The target is the cyanophage baseplate Pam3 plug gp18 domain-containing protein.

Target sequence: MQLVQISAVPSQQFSIPLGGNNYDIKLYSIDGAMAYDLDINSQRLDNNGVWLISGFKMFNDVPLLVYRSQEVNGNLLLQISEDEIPDYTRFGLSQFLYYLTASEAEAYRTVTDL

Starting antibody Fv, heavy (HC) and light (LC) chains, each numbered sequentially: VH: DVQLQESGPSLVKPSQTLSLTCSVTGDTKSRKGWSWIRKFPGNRLEYMGYVKNDGSTNYNPSLKSRISITRDTSKNQYYLDLNSVTTEDTATYYCANYGYSYWGQGTLVTVSA VL: DIVLTQSPATLSVTPGNSVSLSCRASQSVYFFLHWYQQKSHESPRLLIKAATTRLSGIPSRFSGSGSGTDFTLSINSVETEDFGMYFCQQLLGFNHTFGGGTKLEIK

Backbone model:
Amino acid sequence: MQLVQISAVPSQQFSIPLGGNNYDIKLYSIDGAMAYDLDINSQRLDNNGVWLISGFKMFNDVPLLVYRSQEVNGNLLLQISEDEIPDYTRFGLSQFLYYLTASEAEAYRTVTDL
Amino acid sequence: DVQLQESGPSLVKPSQTLSLTCSVTGDTKSRKGWSWIRKFPGNRLEYMGYVKNDGSTNYNPSLKSRISITRDTSKNQYYLDLNSVTTEDTATYYCANYGYSYWGQGTLVTVSA
Amino acid sequence: DIVLTQSPATLSVTPGNSVSLSCRASQSVYFFLHWYQQKSHESPRLLIKAATTRLSGIPSRFSGSGSGTDFTLSINSVETEDFGMYFCQQLLGFNHTFGGGTKLEIK
């Protein structure tokens, strides 16, 4: 797994190469909840400016690429080590964003099949 | 919750194929797949393989040449075939879900001439 | 294959005392590690998933810690029903390997 550096701020946007693909990531707070937008390899340029994922709420234990077809390129997971919900004030303390390769995303699905 | 039950022969001769069935009841549709594990004399556990609901499989590399895990989802039955067995395949065989949170009670298989 | 080495092989304890069981991986498995209990003539029972998460119905005296290569199962105030075998399993590799086990027995 690869750590994706994120800041403890209410809103941030950045681009990062992960697993041979370019990820555009927005993380932002709405009414005390965390939300995100995601695009991969600027797919929005061929989709009328529409991001691959827009306005999705972050949840504990739910990787950010919610469509299985996109997991072929890996996935992103906010790892939370405390009894908390996603919270930007905890980023870099008890909450860390990781990139998982496709095989690591599979391992994660194994450990969460209860 | 799910319940798992292994069934099949308790005695198999060397060079034959060991065939076991895992029968699953309960909330099977919320599970992602099914695994086979065996326990040798001396308390050593070995992962054998799994089959997922989409039909994809994964096998322990040491068994890959002689193992097959298949499914009949209409019956909620999952099958282990292990070819060309030897006395070293004597073990208690378990099935479990893909996440290993539910296990069958196990079935002892002895490989003996 | 990722090798898991459990120590000690046997641990003798008087009920009421606390113990720690070690599992070491040959390479990082991050948090992709399970802990199991297996009593005589029973199936393995998953105690701890993903290194630290206790399953529903598991007594609070069991806890898991560690990440990467070094993992610990702790049992606070061992009870008579806790004696038996304990195994770790990693799920990062394609071969979901188990450790050799630790036998917990009455002193």

All structures and binding outcomes here are computed, and none has been measured.

What does arginine in place of LC His96 do, where the CDR-L3 histidine only grazes the target's Thr110? Predicted binding is stronger. Arginine packs against Thr110 and hydrogen-bonds to it, probably thanks to its longer reach. This design becomes the template, the running best on which changes are made. (Residues without HC or LC are the target's.)

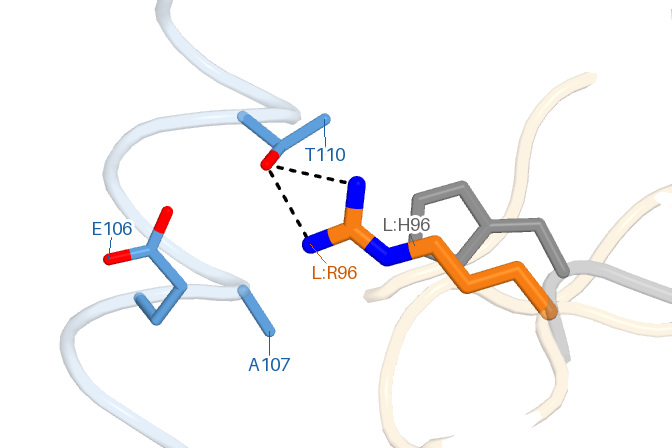
LC Arg96 near Glu106, Ala107 and Thr110, with the old side chain gray, the new orange and the target blue. These views use one predicted model apiece and draw its polar contacts as dashes; the text follows the consensus of the predictions, so the two can differ.

What about tryptophan in place of LC Tyr30, a CDR-L1 residue that lies against Met1 and hydrogen-bonds to its backbone? Predicted binding is about the same, so the template stays. Tryptophan still meets Met1 but bonds to Glu104 instead, apparently an even trade.

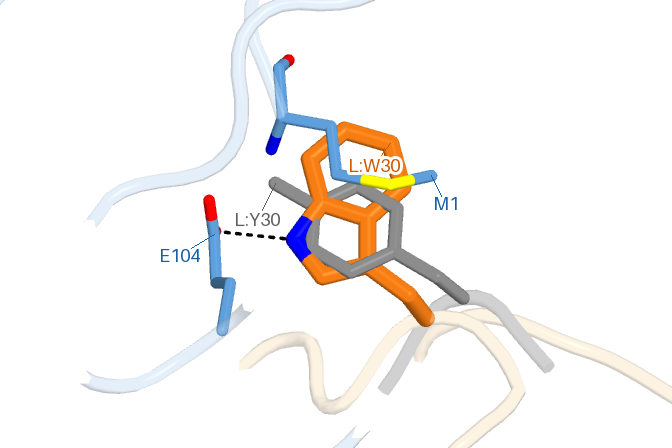
LC Trp30 near Met1 and Glu104.

How does tyrosine fare in place of LC Leu91, which rests on Thr110 and Val111? Predicted binding is much weaker, and no reliable pose emerges. A bulky ring with a polar tip may fit poorly against this helix.

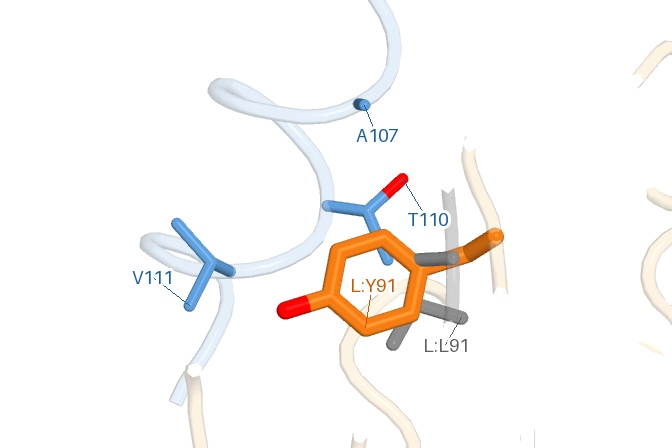
LC Tyr91 near Ala107, Thr110 and Val111.

What follows from tryptophan in place of LC Tyr30, arginine in place of LC Leu92 and tryptophan in place of LC Phe94? The tyrosine contacts Met1, the leucine Glu104, and the phenylalanine nothing steadily. Predicted binding strengthens, making this the template. LC Arg92 forms a salt bridge with Glu104 and a backbone hydrogen bond to Ser103, while LC Trp94 covers Ala102, Ser103 and Glu106. Since LC Trp30 alone was neutral, the CDR-L3 pair probably supplies the gain.

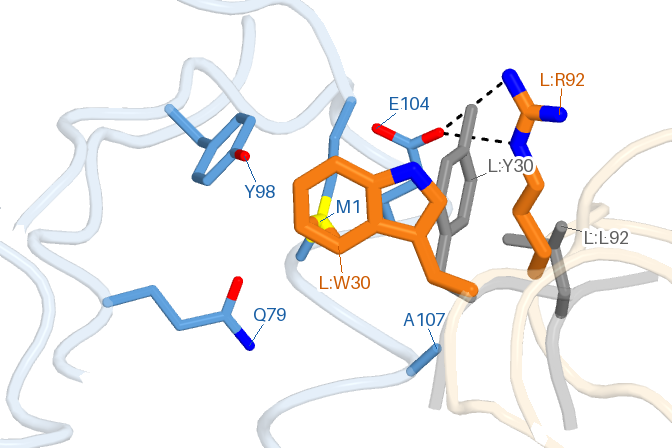
LC Arg92 and LC Trp30 near Met1, Glu104 and Ala107.

What happens with tyrosine in place of both LC Phe32 and LC Lys49, plus threonine in place of LC Trp94? The phenylalanine touches Met1, Glu104, Ala107, Tyr108 and Val111, the framework lysine bonds to Val111's backbone, and the tryptophan covers Ala102, Ser103 and Glu106. Predicted binding is far weaker, with no dependable pose. Three contact sites change together, so the cause is unresolved.

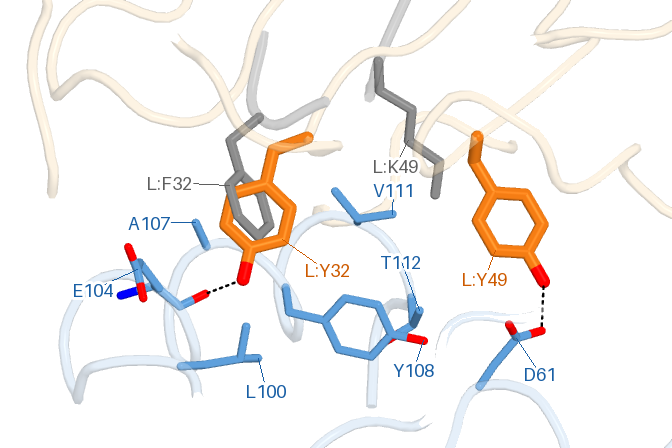
LC Tyr32 and LC Tyr49 near Ala107, Tyr108 and Val111.

And leucine in place of HC Asp54, serine in place of LC Phe31 and tyrosine in place of LC Phe32? The aspartate pairs with Arg68, and both rings lie against Tyr108. The design has much weaker predicted binding and no settled pose. Removing a salt bridge, deleting a ring and adding a hydroxyl to a largely nonpolar patch could each contribute.

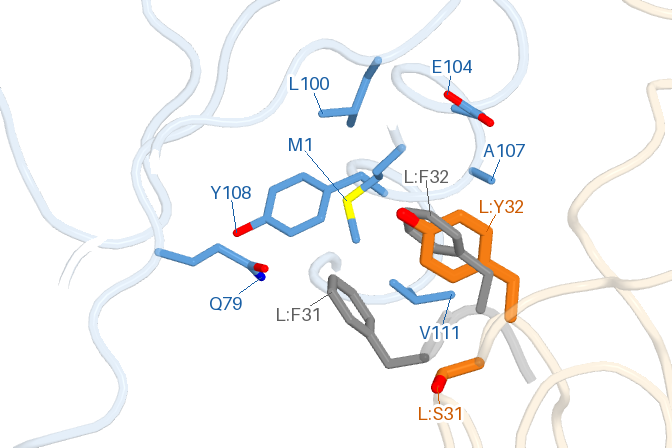
LC Tyr32 and LC Ser31 near Met1, Ala107 and Tyr108.

What comes of tyrosine in place of LC Phe31, serine in place of LC Phe32 and glycine in place of LC Arg92, residues that together hold Tyr108, its neighbors and Glu104? Predicted binding weakens sharply, and the pose is uncertain. Serine and glycine are probably too small to replace the broad packing and the salt bridge.

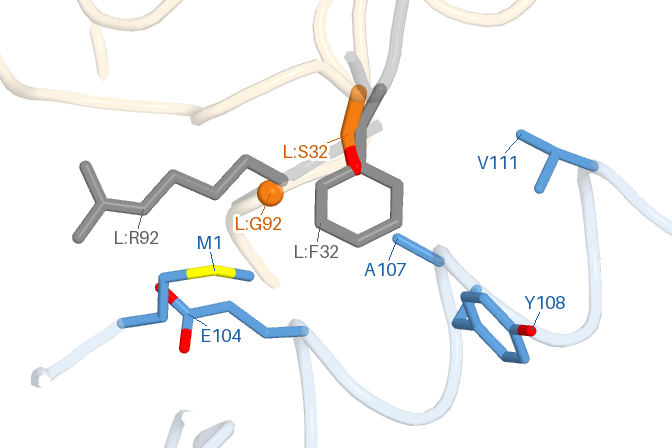
LC Ser32 and LC Gly92 near Glu104, Ala107 and Tyr108.

How does a design do with glutamate in place of HC Tyr50, phenylalanine in place of HC Tyr98 and lysine in place of LC Arg96? Both tyrosines hydrogen-bond to Glu106, and HC Tyr98 and the arginine bond to Thr110. Predicted binding is weaker. The lysine pairs with Glu106, but those hydrogen bonds vanish, and HC Glu50 sits near Glu106, where like charges plausibly repel.

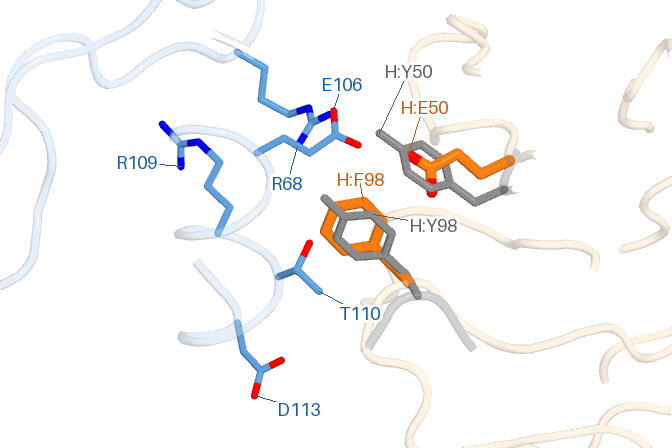
HC Phe98 and HC Glu50 near Glu106, Arg109 and Thr110.

What is the effect of arginine in place of HC Lys52, which forms a salt bridge from CDR-H2 to Glu106? Stronger predicted binding makes this the new template. Arginine keeps the bridge and packs against Arg68, which also gains a hydrogen bond from HC Ser56. These additions seem to outweigh the nearby like charges of Arg68 and Arg109.

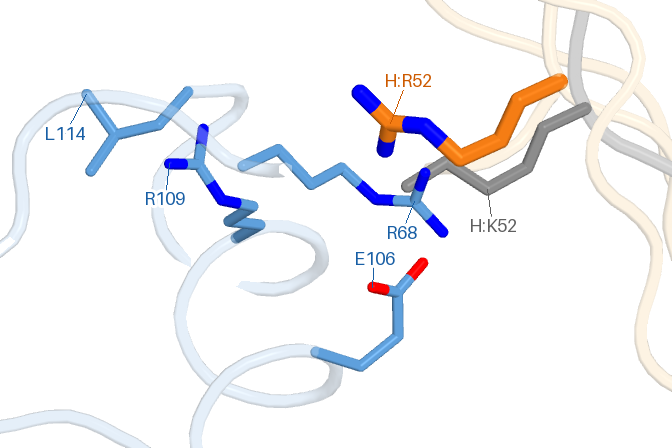
HC Arg52 near Arg68, Glu106 and Arg109.

What about tryptophan in place of HC Arg31, serine in place of HC Gly99 and phenylalanine in place of LC Leu91? The first two skim Asp113, and the leucine rests on Thr110. Predicted binding comes out weaker. The tryptophan finds no partner, the serine reaches Leu114, and the phenylalanine adds Ala107 and Val111, but two polar links to Arg68 disappear. As with tyrosine, a ring at LC position 91 may disturb the fit.

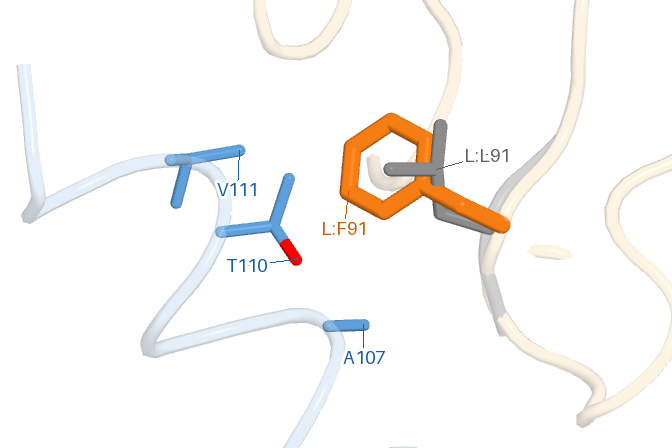
LC Phe91 near Ala107, Thr110 and Val111.

What results from tyrosine in place of HC Lys32, asparagine in place of LC Trp30 and methionine in place of LC Ala50? The lysine brushes Asp113, the tryptophan lies on Met1, and the alanine on Val111. Predicted binding weakens. The tyrosine meets Arg68, Glu106 and Asp113, and the methionine keeps Val111. However, asparagine hardly reaches Met1, and CDR-H3 loses contacts with Thr110, which may cost more.

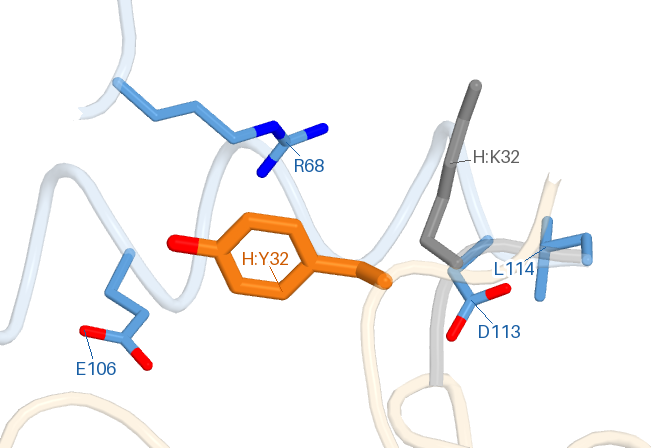
HC Tyr32 near Arg68, Glu106 and Asp113.

What do phenylalanine in place of HC Tyr98, threonine in place of HC Gly99 and glutamine in place of LC His34 do together? The tyrosine bonds to Glu106 and Thr110, while the glycine only grazes Thr110 and Asp113, and the histidine Val111. Predicted binding is stronger, and all three changes enter the template. Phenylalanine keeps packing on Glu106 and Thr110 without the hydrogen bonds, and glutamine remains peripheral. Threonine rests against Asp113, which gains a salt bridge and a backbone hydrogen bond from HC Lys32. That firmer hold may explain the gain, though no change is isolated.

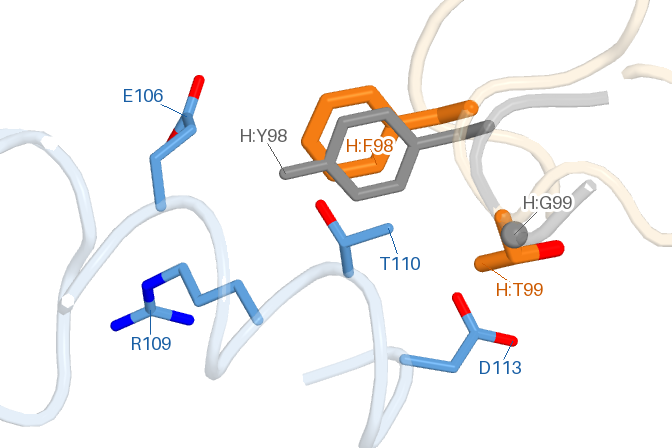
HC Phe98 and HC Thr99 near Glu106, Thr110 and Asp113.

How about arginine in place of both HC Ser30 and HC Lys32, with serine in place of LC Gly93? The original serine has no steady partner, the lysine holds Asp113 and Leu114, and the glycine skims Ser103. This design has weaker predicted binding. HC Arg32 keeps the lysine's partners and the other two add nothing. Its charge lies near Arg68, however, perhaps explaining why HC Arg52 and HC Asp54 lose contacts there.

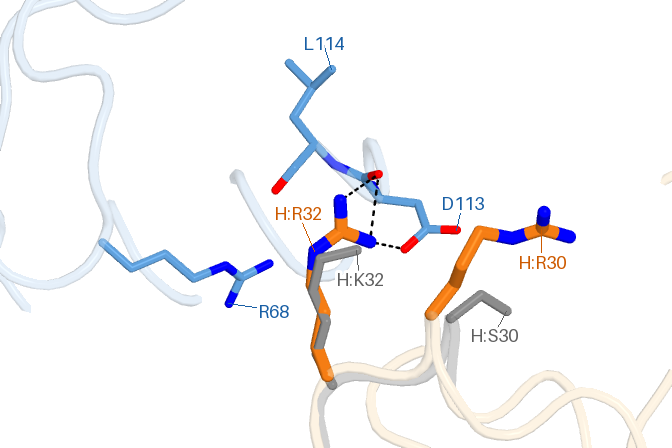
HC Arg32 and HC Arg30 near Arg68, Asp113 and Leu114.

What does threonine do in place of LC Arg96, the hydrogen-bond partner of Thr110? Predicted binding becomes much weaker, without a trustworthy pose. Threonine is probably too short to span the gap.

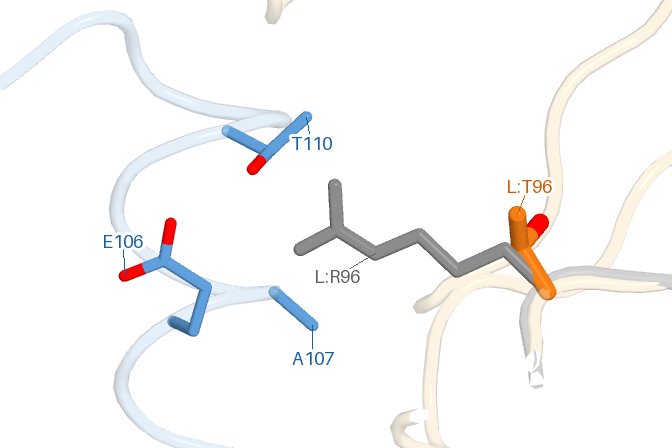
LC Thr96 near Glu106, Ala107 and Thr110.

And lysine in place of that same LC Arg96? Predicted binding is weaker. Lysine pairs with Glu106 instead of bonding to Thr110, and the salt bridges to Asp113 and Arg68 are lost. Arginine's broad hydrogen-bonding tip seems to matter beyond its charge.

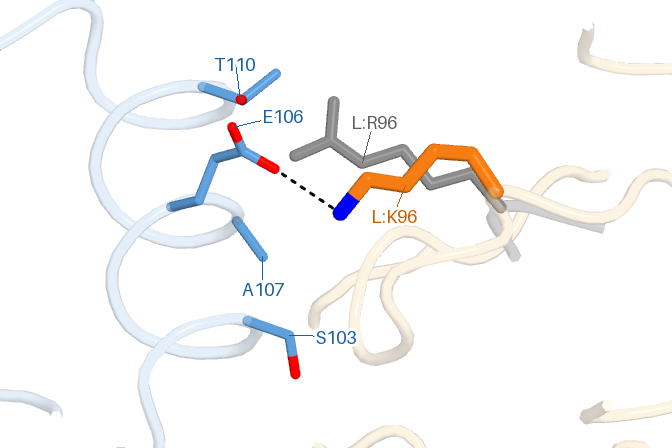
LC Lys96 near Glu106 and Thr110.

What happens with phenylalanine in place of LC Trp94, which spans Ala102, Ser103 and Glu106? Far weaker predicted binding follows. The smaller ring reaches only Ser103, and links to Arg68 and Val111 also go, suggesting that tryptophan steadies the wider interface.

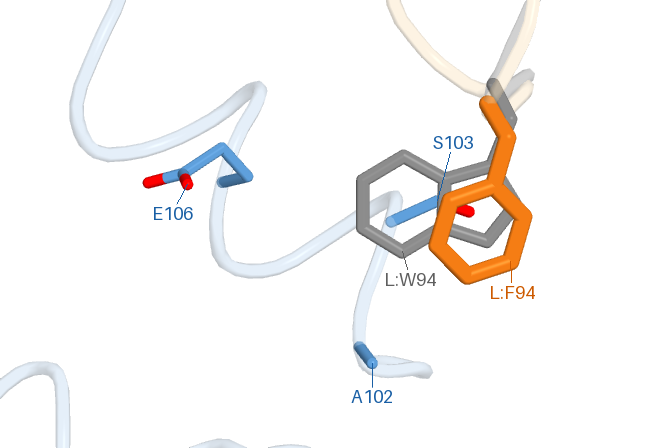
LC Phe94 near Ala102, Ser103 and Glu106.

What about serine in place of HC Arg31, arginine in place of HC Lys32 and serine in place of LC Gly93? Of the old residues, only the lysine makes firm contact, with Asp113 and Leu114. Predicted binding is essentially unchanged, and the template stands. HC Arg32 gives up Asp113 but bonds to Leu114's backbone, a possible compensation, while the serines add no contacts.

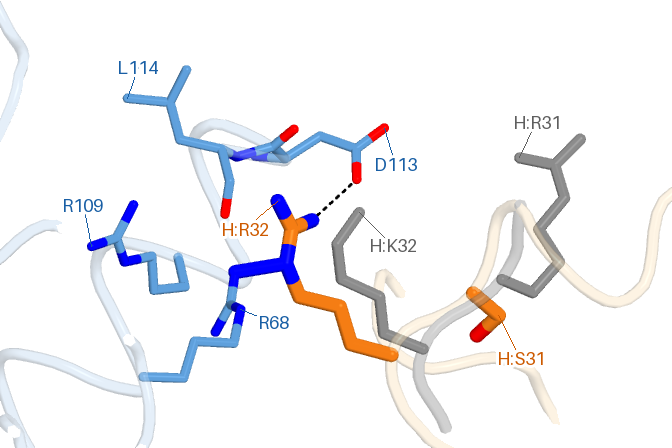
HC Arg32 and HC Ser31 near Asp113 and Leu114.

How do tyrosine in place of LC Trp30, aspartate in place of LC Ala50 and threonine in place of LC Trp94 fare? The old residues touch Met1, Val111 and the helix start at Ala102, respectively. Predicted binding is much weaker, and the antibody adopts a different pose. The tyrosine moves to Glu104, the aspartate sits near like-charged Asp61, and the threonine has no steady contact. Repulsion and the missing ring at LC position 94 are both plausible causes.

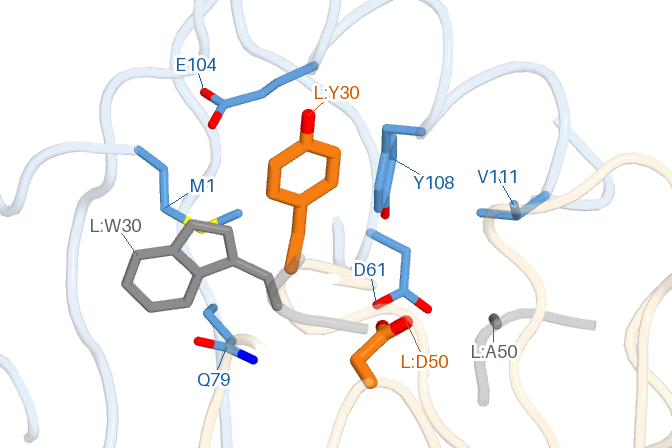
LC Tyr30 and LC Asp50 near Met1, Asp61 and Glu104.

The best design overall carries HC Arg52, Phe98 and Thr99 with LC Trp30, Gln34, Arg92, Trp94 and Arg96. Its predicted binding is far stronger than the starting antibody's, and its interface is modelled with confidence.

Final sequence: VH: DVQLQESGPSLVKPSQTLSLTCSVTGDTKSRKGWSWIRKFPGNRLEYMGYVRNDGSTNYNPSLKSRISITRDTSKNQYYLDLNSVTTEDTATYYCANFTYSYWGQGTLVTVSA VL: DIVLTQSPATLSVTPGNSVSLSCRASQSVWFFLQWYQQKSHESPRLLIKAATTRLSGIPSRFSGSGSGTDFTLSINSVETEDFGMYFCQQLRGWNRTFGGGTKLEIK

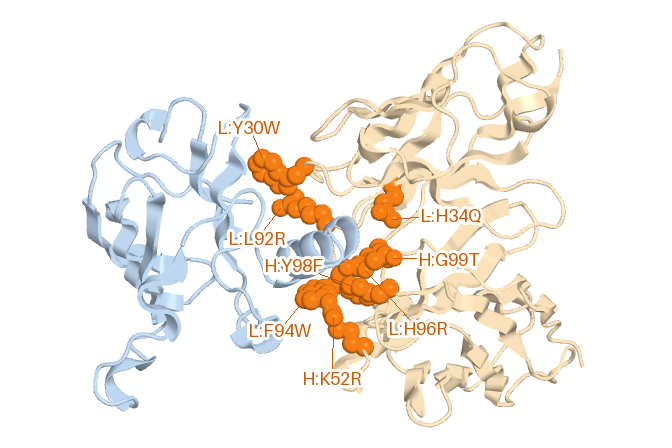
The final complex, with the target pale blue, the binder pale orange and changed side chains as orange spheres.

What, then, does this target want? The predictions favor gripping the helix from Ala102 to Val111, along with Met1, Arg68 and the Asp113–Leu114 tail. Single changes support tryptophan at LC 94 to cover the helix start, arginine at LC 96 to reach Thr110, arginine at HC 52 beside Glu106 and Arg68, and leucine over tyrosine at LC 91. With less direct evidence, they favor aromatic rings at LC 30–32 against Met1 and Tyr108, positive charges at LC 92 and HC 32 for Glu104 and Asp113, aspartate at HC 54 for Arg68, and tyrosine at HC 50 and phenylalanine at HC 98 against Glu106. They disfavor smaller residues at LC 94 or 96 and, judging from combined changes, replacing LC Phe32 or placing acidic side chains near Glu106 or Asp61.